# Replacements in an antibody Fv directed at acyl carrier protein

Target, a gammaproteobacterial acyl carrier protein (residues unprefixed): MERQQIFNEIKSAMVTLFEVPESAITHEARLFEDLELDSIDAIDLIVHVQKVIKKKVNPEDFKSVRTIGDIEEVIYRLVNNK

Starting Fv (heavy chain H: and light chain L:, each numbered sequentially): VH: QVQLTESGPGLVAPSQSLSITCTVSGFSLTENHIHWVRQPPGKGLEWLVVIASDGDAIYNSALKSRLSISKDNSKSQVFLKMNSLQTDDTAMYYCARLDKDEYWGQGTTLTVSS VL: DIELTQSPATLSVTPGDSVSLSCRASQSVGKHLHWYQQKSHESPRLLIKYASTLESGIPSRFSGSGSGTDFTLSINSVETEDFGMYFCQQRGSLELTFGGGTKLEIK

Modelled complex:
């Protein structure tokens, strides 16, 4: 998967699951501080993204994630075996 | 009605393993996450682990080498295992659903003693 | 992980006093700080969610404030049923953590 596809799926999930405005969803947007998600919301997001990309991801890889861009990078590495 | 109930062995010798079960009702484990929290006597609360609706887990980093969690969705049961028990693992163990509506079990006491 | 430091460890008061309990996070958790009450031999009870939102069924004498790293739980005119333990919990990371607790006891 390309980075833009991954970003678009994350954006779609943020809008669908959490009703976040599309304009707030940028690579620099912080999950907890800017988008006001909590840890439970983050787990829901990870579970949803796995279903969309049809690949198992290890939630432990997300412990250091702070921004949308961080999520994209983790997923990119996992789906492209890096 | 949403309910969570913990059950476990009560008393275990040091160096053995803990196995405790959270039985849930009124909701599906395929749609909800379950947390484990423990509390040593007279002390504070310690978050241990969450098992997500898809079965993946996030562990407390300090305890990860000794913890494992699994579940059986059809039996509505979550299983917590902790290896290499020591006396300071003596605590009340709770399972909980910590989303918008919070539900806690009553807890089950584990005593680690010779 | 994110450490939460509660102070004071023990607070001795007379019913009718007003009190404030402190919780400080080692890094920002935004508004994702919850407060729990725990009485002897009971499971924790959620009081305040998202730093300042009162949970349904909780008396209005309880209130919360703060964001980022500094948070306060306030009890206006303590009642006898309020004595017990109080814990803060952060949900600003995938690992949840609790503070060490403040014991509210009768003087």
């Amino acid at each position: 998967m390309e980075r833009q596809q991954i970003f678009n799926e994350i954006k779609s999930a943020m809008v669908t699951l959490f009703e976040v405005p599309e304009s707030a969803i940028t690579h620099e947007a912080r999950l907890f501080e800017d988008l006001e998600l909590d840890s439970i919301d983050a787990i829901d997001l990870i579970v949803h993204v796995q279903k969309v990309i049809k690949k198992k991801v290890n939630p432990e890889d997300f412990k250091s994630v702070r921004t949308i861009g961080d999520i994209e990078e983790v997923i990119y590495r996992l789906v492209n075996n890096k | 009605q949403v309910q969570l109930t913990e059950s476990g062995p009560g008393l275990v010798a040091p160096s053995q393993s803990l196995s405790i079960t959270c039985t849930v009702s009124g909701f599906s484990l395929t749609e909800n996450h379950i947390h484990w929290v423990r509390q040593p006597p007279g002390k504070g609360l310690e978050w241990l682990v969450v098992i997500a609706s898809d079965g993946d887990a996030i562990y407390n980093s300090a305890l990860k080498s000794r913890l494992s969690i699994s579940k059986d969705n059809s039996k509505s049961q979550v299983f917590l295992k902790m290896n290499s028990l020591q006396t300071d693992d003596t605590a009340m163990y709770y399972c909980a659903r910590l989303d918008k509506d919070e539900y806690w079990g009553q807890g089950t006491t584990l005593t680690v003693s010779s | 992980d994110i450490e939460l430091t509660q102070s004071p460890a023990t607070l001795s008061v007379t019913p009718g006093d007003s009190v404030s309990l402190s919780c400080r996070a080692s890094q920002s958790v935004g508004k994702h700080l919850h407060w729990y009450q725990q009485k002897s031999h009971e499971s924790p009870r959620l009081l305040i969610k998202y730093a300042s939102t009162l949970e349904s069924g909780i008396p209005s004498r309880f209130s919360g404030s703060g964001s980022g790293t500094d948070f306060t739980l306030s009890i206006n005119s303590v009642e006898t049923e309020d004595f017990g333990m109080y814990f803060c919990q952060q949900r600003g990371s995938l690992e949840l953590t609790f503070g060490g607790g403040t014991k509210l006891e009768i003087k």

All structures and effects on binding were predicted computationally, and none was measured.

## Mutant 1: L:S28K, L:S93W

L:S28 in CDR-L1 grazed E33, and L:S93 in CDR-L3 grazed F32 and S39. Replacing them with lysine and tryptophan gave a mutant that ranked worse than the parent sequence. L:K28 found no stable partner, whereas L:W93 packed against L31, A42, K63 and V65 and hydrogen-bonded to the F62 backbone. However, the backbone bond between L:R91 and S39 was lost, as was the bond from L:H32 to F32, suggesting that the bulky indole displaced its neighbors.

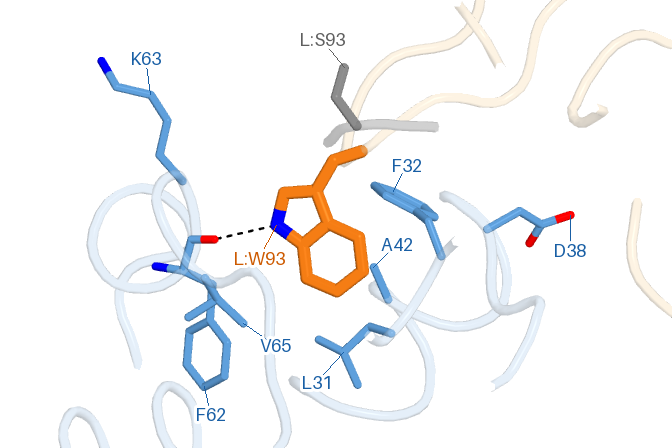
L:S93W near target L31, A42, F62, K63 and V65, with the old side chain gray, the new one orange and target residues blue. Each close-up shows one of several predicted models, with close polar atoms joined by dashes; the discussion ignores those that don't recur across predictions.

## Mutant 2: H:V50I, L:K31Y, L:S93H, L:L94S

In the parent sequence, H:V50 rested on I43 and L:L94 on F62, while L:S93 lay at the edge of S39 and L:K31 had no regular contact. The mutant was predicted to bind worse. H:I50 kept I43, L:H93 bonded to S39 through its backbone, and L:Y31 stayed unengaged. The small, polar L:S94 no longer covered F62, a plausible cost, and H:Y59 and H:S61 lost their hydrogen bonds to K63.

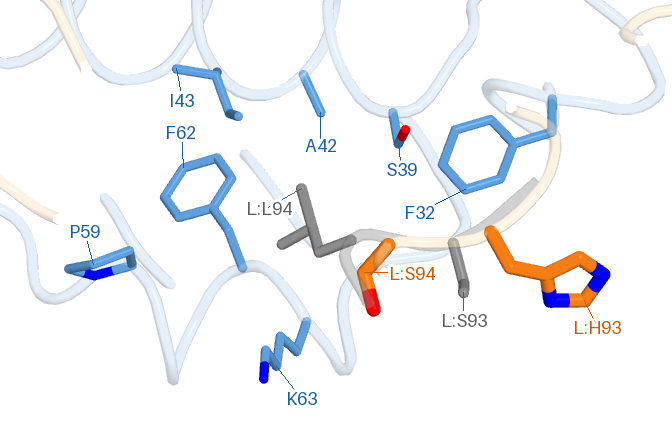
L:L94S and L:S93H near target S39, F62 and K63.

## Mutant 3: H:H33N, L:L94M, L:E95Q, L:L96Q

H:H33 in CDR-H1 packed against I43 and hydrogen-bonded to D44. In CDR-L3, L:L94 contacted F62, L:E95 formed a salt bridge with K63, and L:L96 brushed S39. Together, the replacements ranked worse. H:N33 retained D44 but not I43, L:M94 moved to S39 and I43, and L:Q96 remained peripheral. Neutral L:Q95 released K63, so lost charge pairing and lost packing may both have contributed.

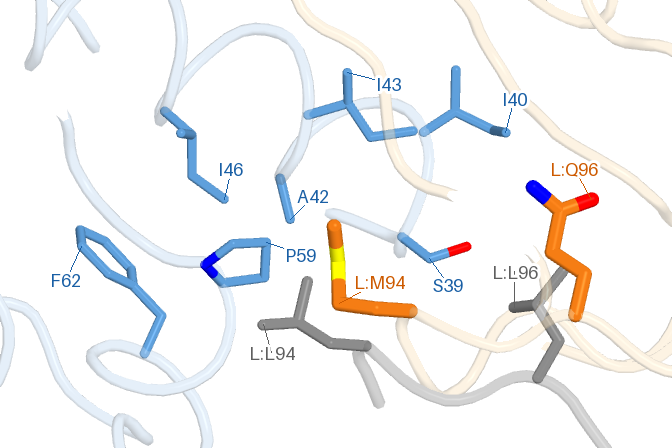
L:L94M and L:L96Q near target S39, I40, I43 and F62.

## Mutant 4: H:V50S, H:Y59F, H:L98S, L:L94D

H:V50 and L:L94 supplied nonpolar contacts to I43 and F62, the H:Y59 backbone bonded to E60 and K63, and H:L98 in CDR-H3 skimmed I40. This combination ranked far worse, and the complex could not be modelled reliably. Making three aliphatic side chains polar or charged probably suited the hydrophobic surface poorly.

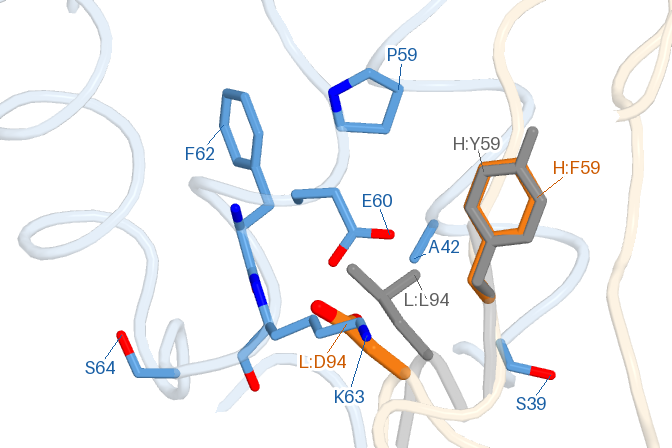
L:L94D and H:Y59F, overlaid on the parent pose, near target E60, F62 and K63.

## Mutant 5: H:Y59S, H:L98A, H:D99V, L:L94K

These replacements affected H:Y59 beside E60 and K63, L:L94 on F62, and H:L98 and H:D99, both marginally touching I40. Predicted binding was far worse, with no dependable placement of the Fv. A charge again occupied the leucine's position against F62, although its effect could not be separated from the others.

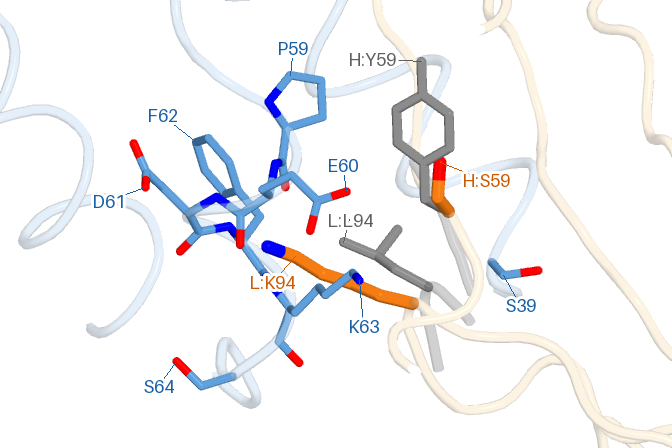
L:L94K and H:Y59S, overlaid on the parent pose, near target E60, F62 and K63.

## Mutant 6: H:D54Y, H:D99Y, L:K31P, L:G92M

H:D54 in CDR-H2 lay against V47 and hydrogen-bonded to Q50. H:D99 and L:G92 only brushed I40 and F32, respectively, and L:K31 had no consistent partner. The mutant ranked far worse and its binding mode was unresolved. Loss of the Q50 bond or proline-induced distortion of CDR-L1 were possible causes.

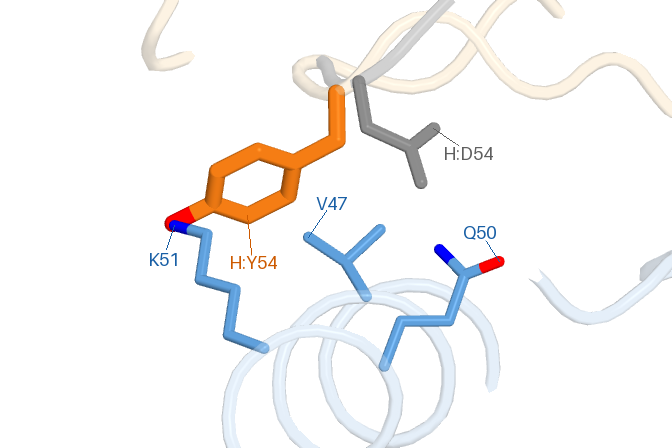
H:D54Y, overlaid on the parent pose, near target V47, Q50 and K51.

## Mutant 7: H:H33R, L:R91P, L:G92A, L:S93P

H:H33 engaged I43 and D44, L:R91 paired its backbone with that of S39, and L:G92 and L:S93 lightly touched F32. The result was a far worse rank and an uncertain pose. Proline lacks an amide hydrogen and restricts the backbone, so two prolines may have reshaped the segment that met S39.

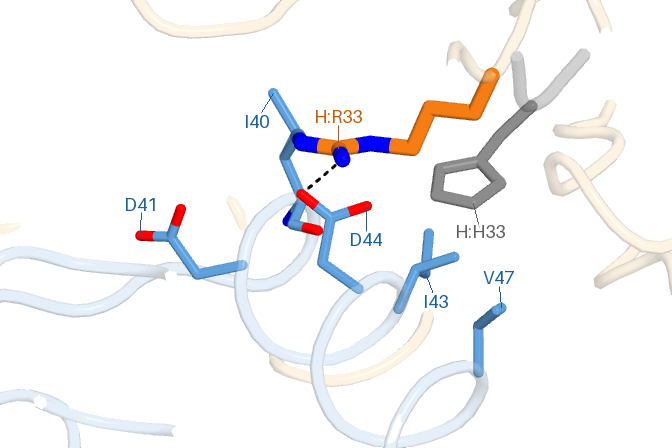
H:H33R near target I40, I43 and D44.

## Mutant 8: H:E31D

H:E31 in CDR-H1 made no persistent contact with the target. Shortening it to aspartate left the rank essentially unchanged, and the starting design remained the parent sequence. H:D31 kept the charge and likewise stayed off the interface.

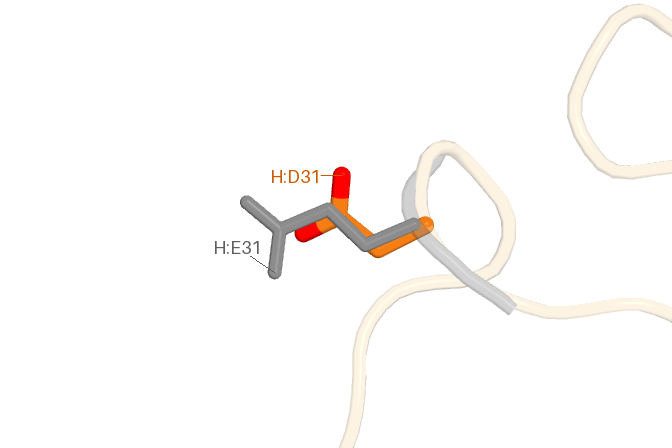
H:E31D, with no target residue close enough to draw.

## Mutant 9: H:T30Y, L:G30L, L:H32Y, L:G92Y

L:H32 lay against F32, E36, L37 and D38 and hydrogen-bonded to the F32 and L37 backbones. L:G92 grazed F32, while H:T30 and L:G30 lacked stable contacts. This mutant was predicted to bind better and became the parent sequence.

L:Y32 preserved the histidine's contacts, and H:Y30 stayed unengaged. L:L30 packed against F32 and E33, and L:Y92 also covered F32. The L:R91 and L:S93 backbones gained bonds to S39 and L:Y50 met D38, while H:Y59 and H:S61 released K63. Burying the aromatic ring of F32 with side chains where glycines had been was the likeliest benefit, although no replacement was isolated.

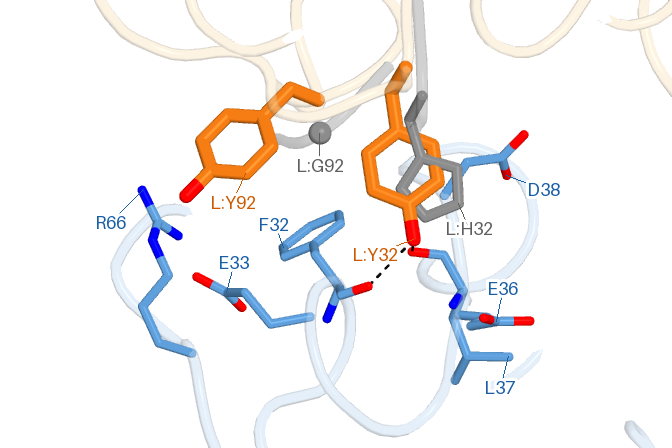
L:H32Y and L:G92Y near target F32, E36, L37 and D38.

## Mutant 10: H:H33L, H:V50R, H:I58M, L:R91Y

H:H33, H:V50 and H:I58 had converged on I43, with H:H33 also bonding to D44 and H:I58 reaching P59. L:R91 held S39 through its backbone. The mutant ranked far worse, and no credible pose emerged. Leucine could not have kept the D44 bond, and a long, charged arginine probably fitted poorly against I43.

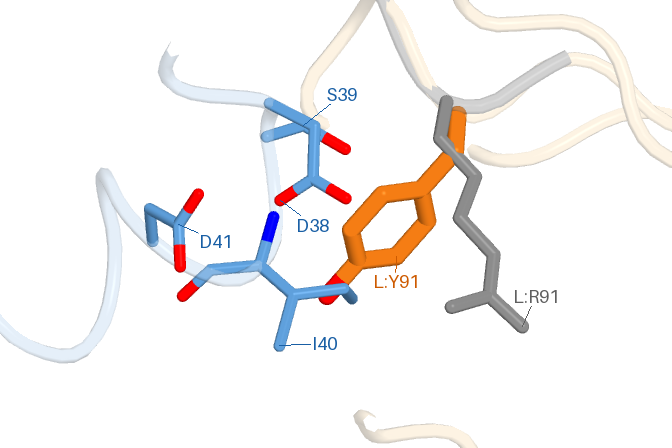
L:R91Y, overlaid on the parent pose, near target D38, S39 and I40.

## Mutant 11: H:D56T

H:D56 in CDR-H2 rested against target K56 and formed a salt bridge with it. Threonine ranked better and was carried forward. H:T56 hydrogen-bonded to Q50 instead, while L:R91 gained packing on I40 and H:I58 lost it on I43. Exposed salt bridges often contribute little, and a neutral hydroxyl, being cheaper to desolvate, may have suited this site better.

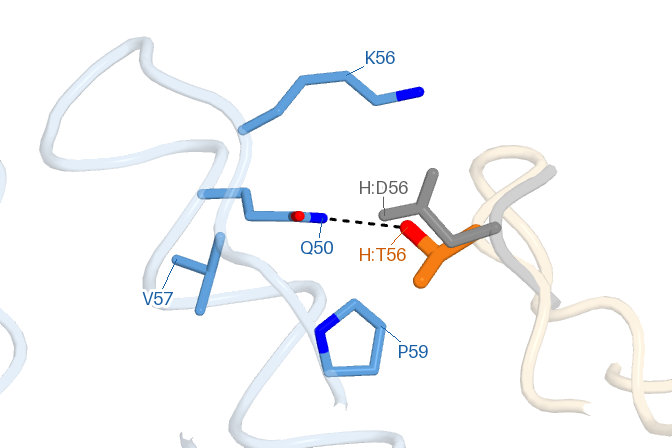
H:D56T near target Q50, K56 and P59.

## Mutant 12: L:S52T

L:S52 in CDR-L2 had no lasting target contact. With threonine, the Fv was predicted to bind about equally well, and the replacement was not retained. The added methyl group also lay outside the interface.

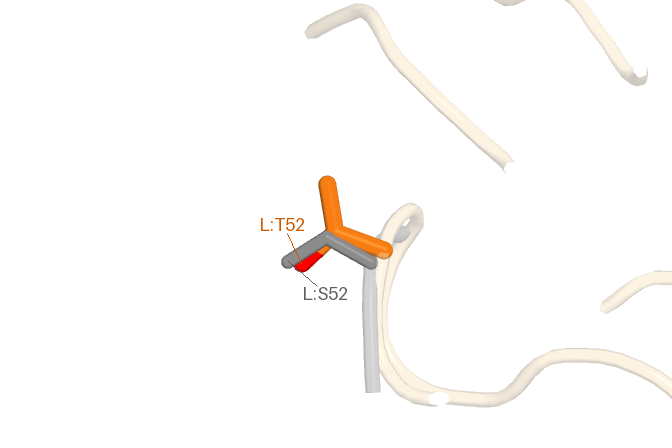
L:S52T, with no target residue within drawing range.

## Mutant 13: H:S53T

H:S53 in CDR-H2 made glancing contact with V47. The threonine mutant ranked level with the parent sequence and was not kept. H:T53 still only skimmed V47, and renewed packing of H:I58 on I43 came with the loss of L:R91 packing on I40.

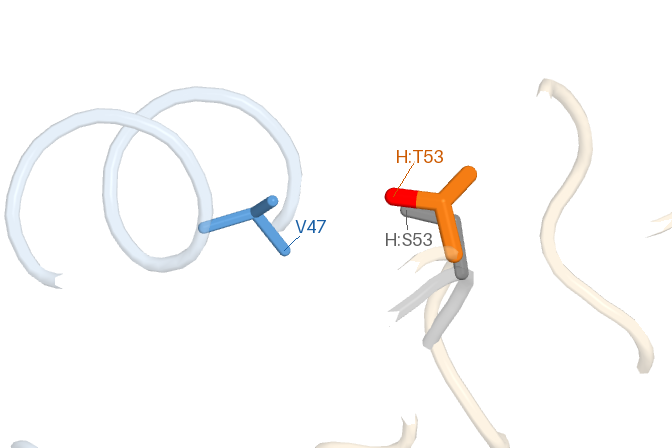
H:S53T beside target V47.

## Mutant 14: L:Y32L

L:Y32 spanned F32, E36, L37 and D38 and bonded to the backbone of that target loop. Leucine made little difference to the rank, so tyrosine stayed. L:L32 packed against F32 and D38 without hydrogen bonds. The salt bridges from H:K64 to E60 and from L:K31 to E36 disappeared, while L:Y92 gained packing and a hydrogen bond with R66. Either these changes offset one another or covering the loop mattered more than bonding to it.

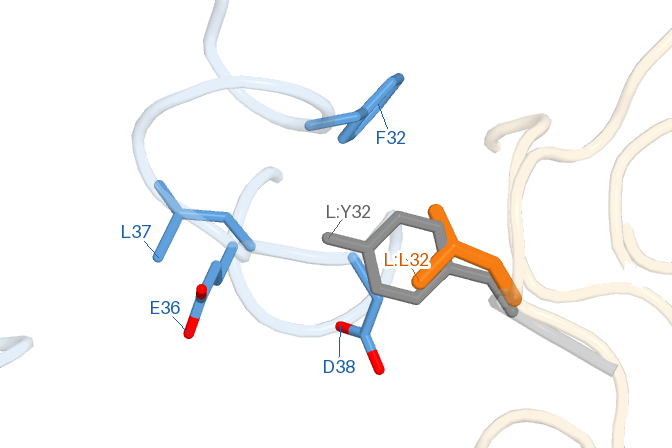
L:Y32L near target F32, E36, L37 and D38.

## Mutant 15: H:D54Y, H:I58T

Within CDR-H2, H:D54 contacted V47 and bonded to Q50, and H:I58 lay against P59. The double mutant was predicted to bind far worse. H:Y54 packed against V47, Q50 and K51, but neither it nor H:T56 now bonded to Q50, and H:T58 only grazed P59 and E60. The larger ring apparently did not compensate for the lost bonds and hydrophobic packing. H:D54Y had also appeared in mutant 6, but was never tested alone.

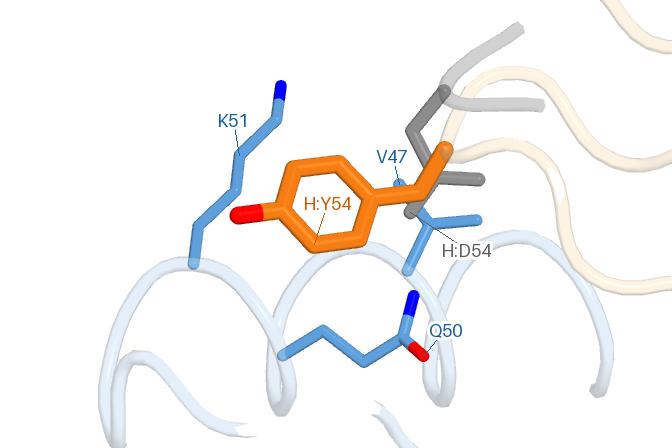
H:D54Y near target V47, Q50 and K51.

## Mutant 16: L:R91N, L:L94K

L:R91 bonded to S39 through its backbone and packed against I40, while L:L94 covered S39, F62 and K63. The pair ranked far worse. L:N91 preserved the arginine's contacts and added a hydrogen bond to D38. L:K94, however, left the leucine's site for a salt bridge with E60, and the bridges from H:K64 to E60 and from L:E95 to K63 were lost. The lysine was therefore the likelier cause, consistent with mutant 5.

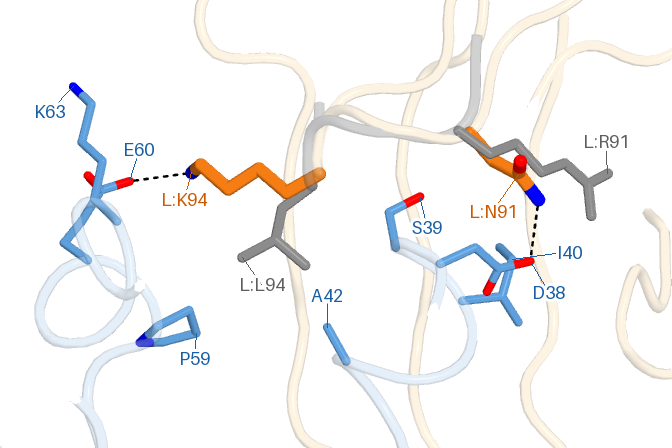
L:L94K and L:R91N near target D38, S39, E60 and K63.

## Mutant 17: L:Y50H

L:Y50 in CDR-L2 packed against D38 and hydrogen-bonded to it. Histidine ranked about the same and was not adopted. L:H50 kept the bond while L:R91 took over the packing, suggesting that the tyrosine ring was dispensable. L:L94 lost contact with F62 and K63, and H:K64 lost its salt bridge, without an evident penalty.

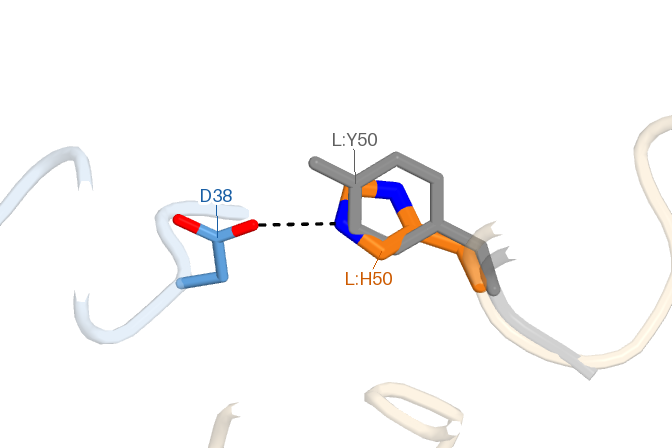
L:Y50H beside target D38.

## Mutant 18: L:Y50Q, L:Y92R

L:Y50 engaged D38, and L:Y92 lay against F32. The mutant ranked better and became the parent sequence. L:Q50 only brushed D38, and L:R92 still packed against F32, though close to the like-charged R66. H:I58 regained I43, and L:R91 left I40. Arginine can stack on aromatic rings and might have complemented this acidic region, but the contacts did not clearly explain the gain.

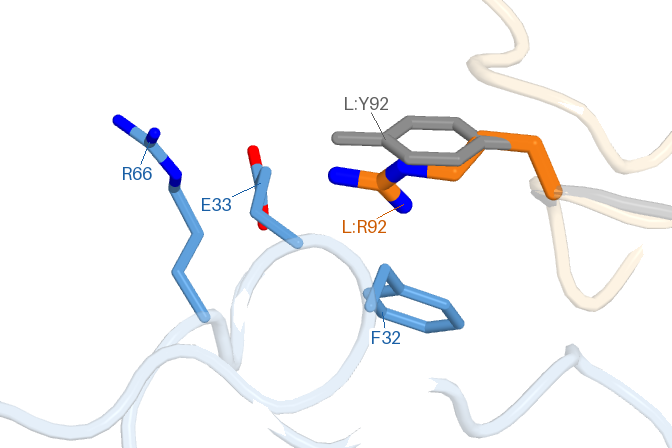
L:Y92R near target F32, E33 and R66.

## Final design

Mutant 18 was the best design overall and was predicted to bind far better than the starting Fv. It carried H:T30Y, H:D56T, L:G30L, L:H32Y, L:Y50Q and L:G92R.

Final sequence: VH: QVQLTESGPGLVAPSQSLSITCTVSGFSLYENHIHWVRQPPGKGLEWLVVIASDGTAIYNSALKSRLSISKDNSKSQVFLKMNSLQTDDTAMYYCARLDKDEYWGQGTTLTVSS VL: DIELTQSPATLSVTPGDSVSLSCRASQSVLKYLHWYQQKSHESPRLLIKQASTLESGIPSRFSGSGSGTDFTLSINSVETEDFGMYFCQQRRSLELTFGGGTKLEIK

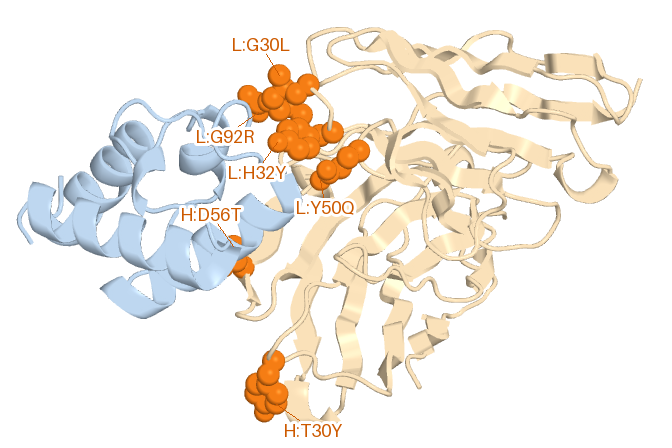
The final complex, with the target pale blue, the binder pale orange and side chains differing from the start as orange spheres.

## Features favored by the predictions

On the light chain, the predictions favored enclosing target F32 with substantial side chains: leucine at L:30, tyrosine or leucine at L:32, and tyrosine or arginine at L:92. The favored designs also kept CDR-L3 backbone bonds to S39, leucine at L:94 near F62, and glutamate at L:95 opposite K63.

On the heavy chain, they kept H:H33 against I43 and D44, with aliphatic H:V50 and H:I58 covering I43 and P59. Short polar side chains, H:D54 and H:T56, suited Q50, and threonine was preferred to an aspartate paired with K56. Conservative replacements at the peripheral H:31, H:53 and L:52 had little effect.

The predictions disfavored mutants with polar or charged residues at H:50 or L:94, prolines in CDR-L1 or CDR-L3, or large rings at L:93 or H:54. These replacements occurred only in combinations, so their individual costs remained uncertain. Added contacts did not appear to help when they displaced existing hydrogen bonds or nonpolar packing.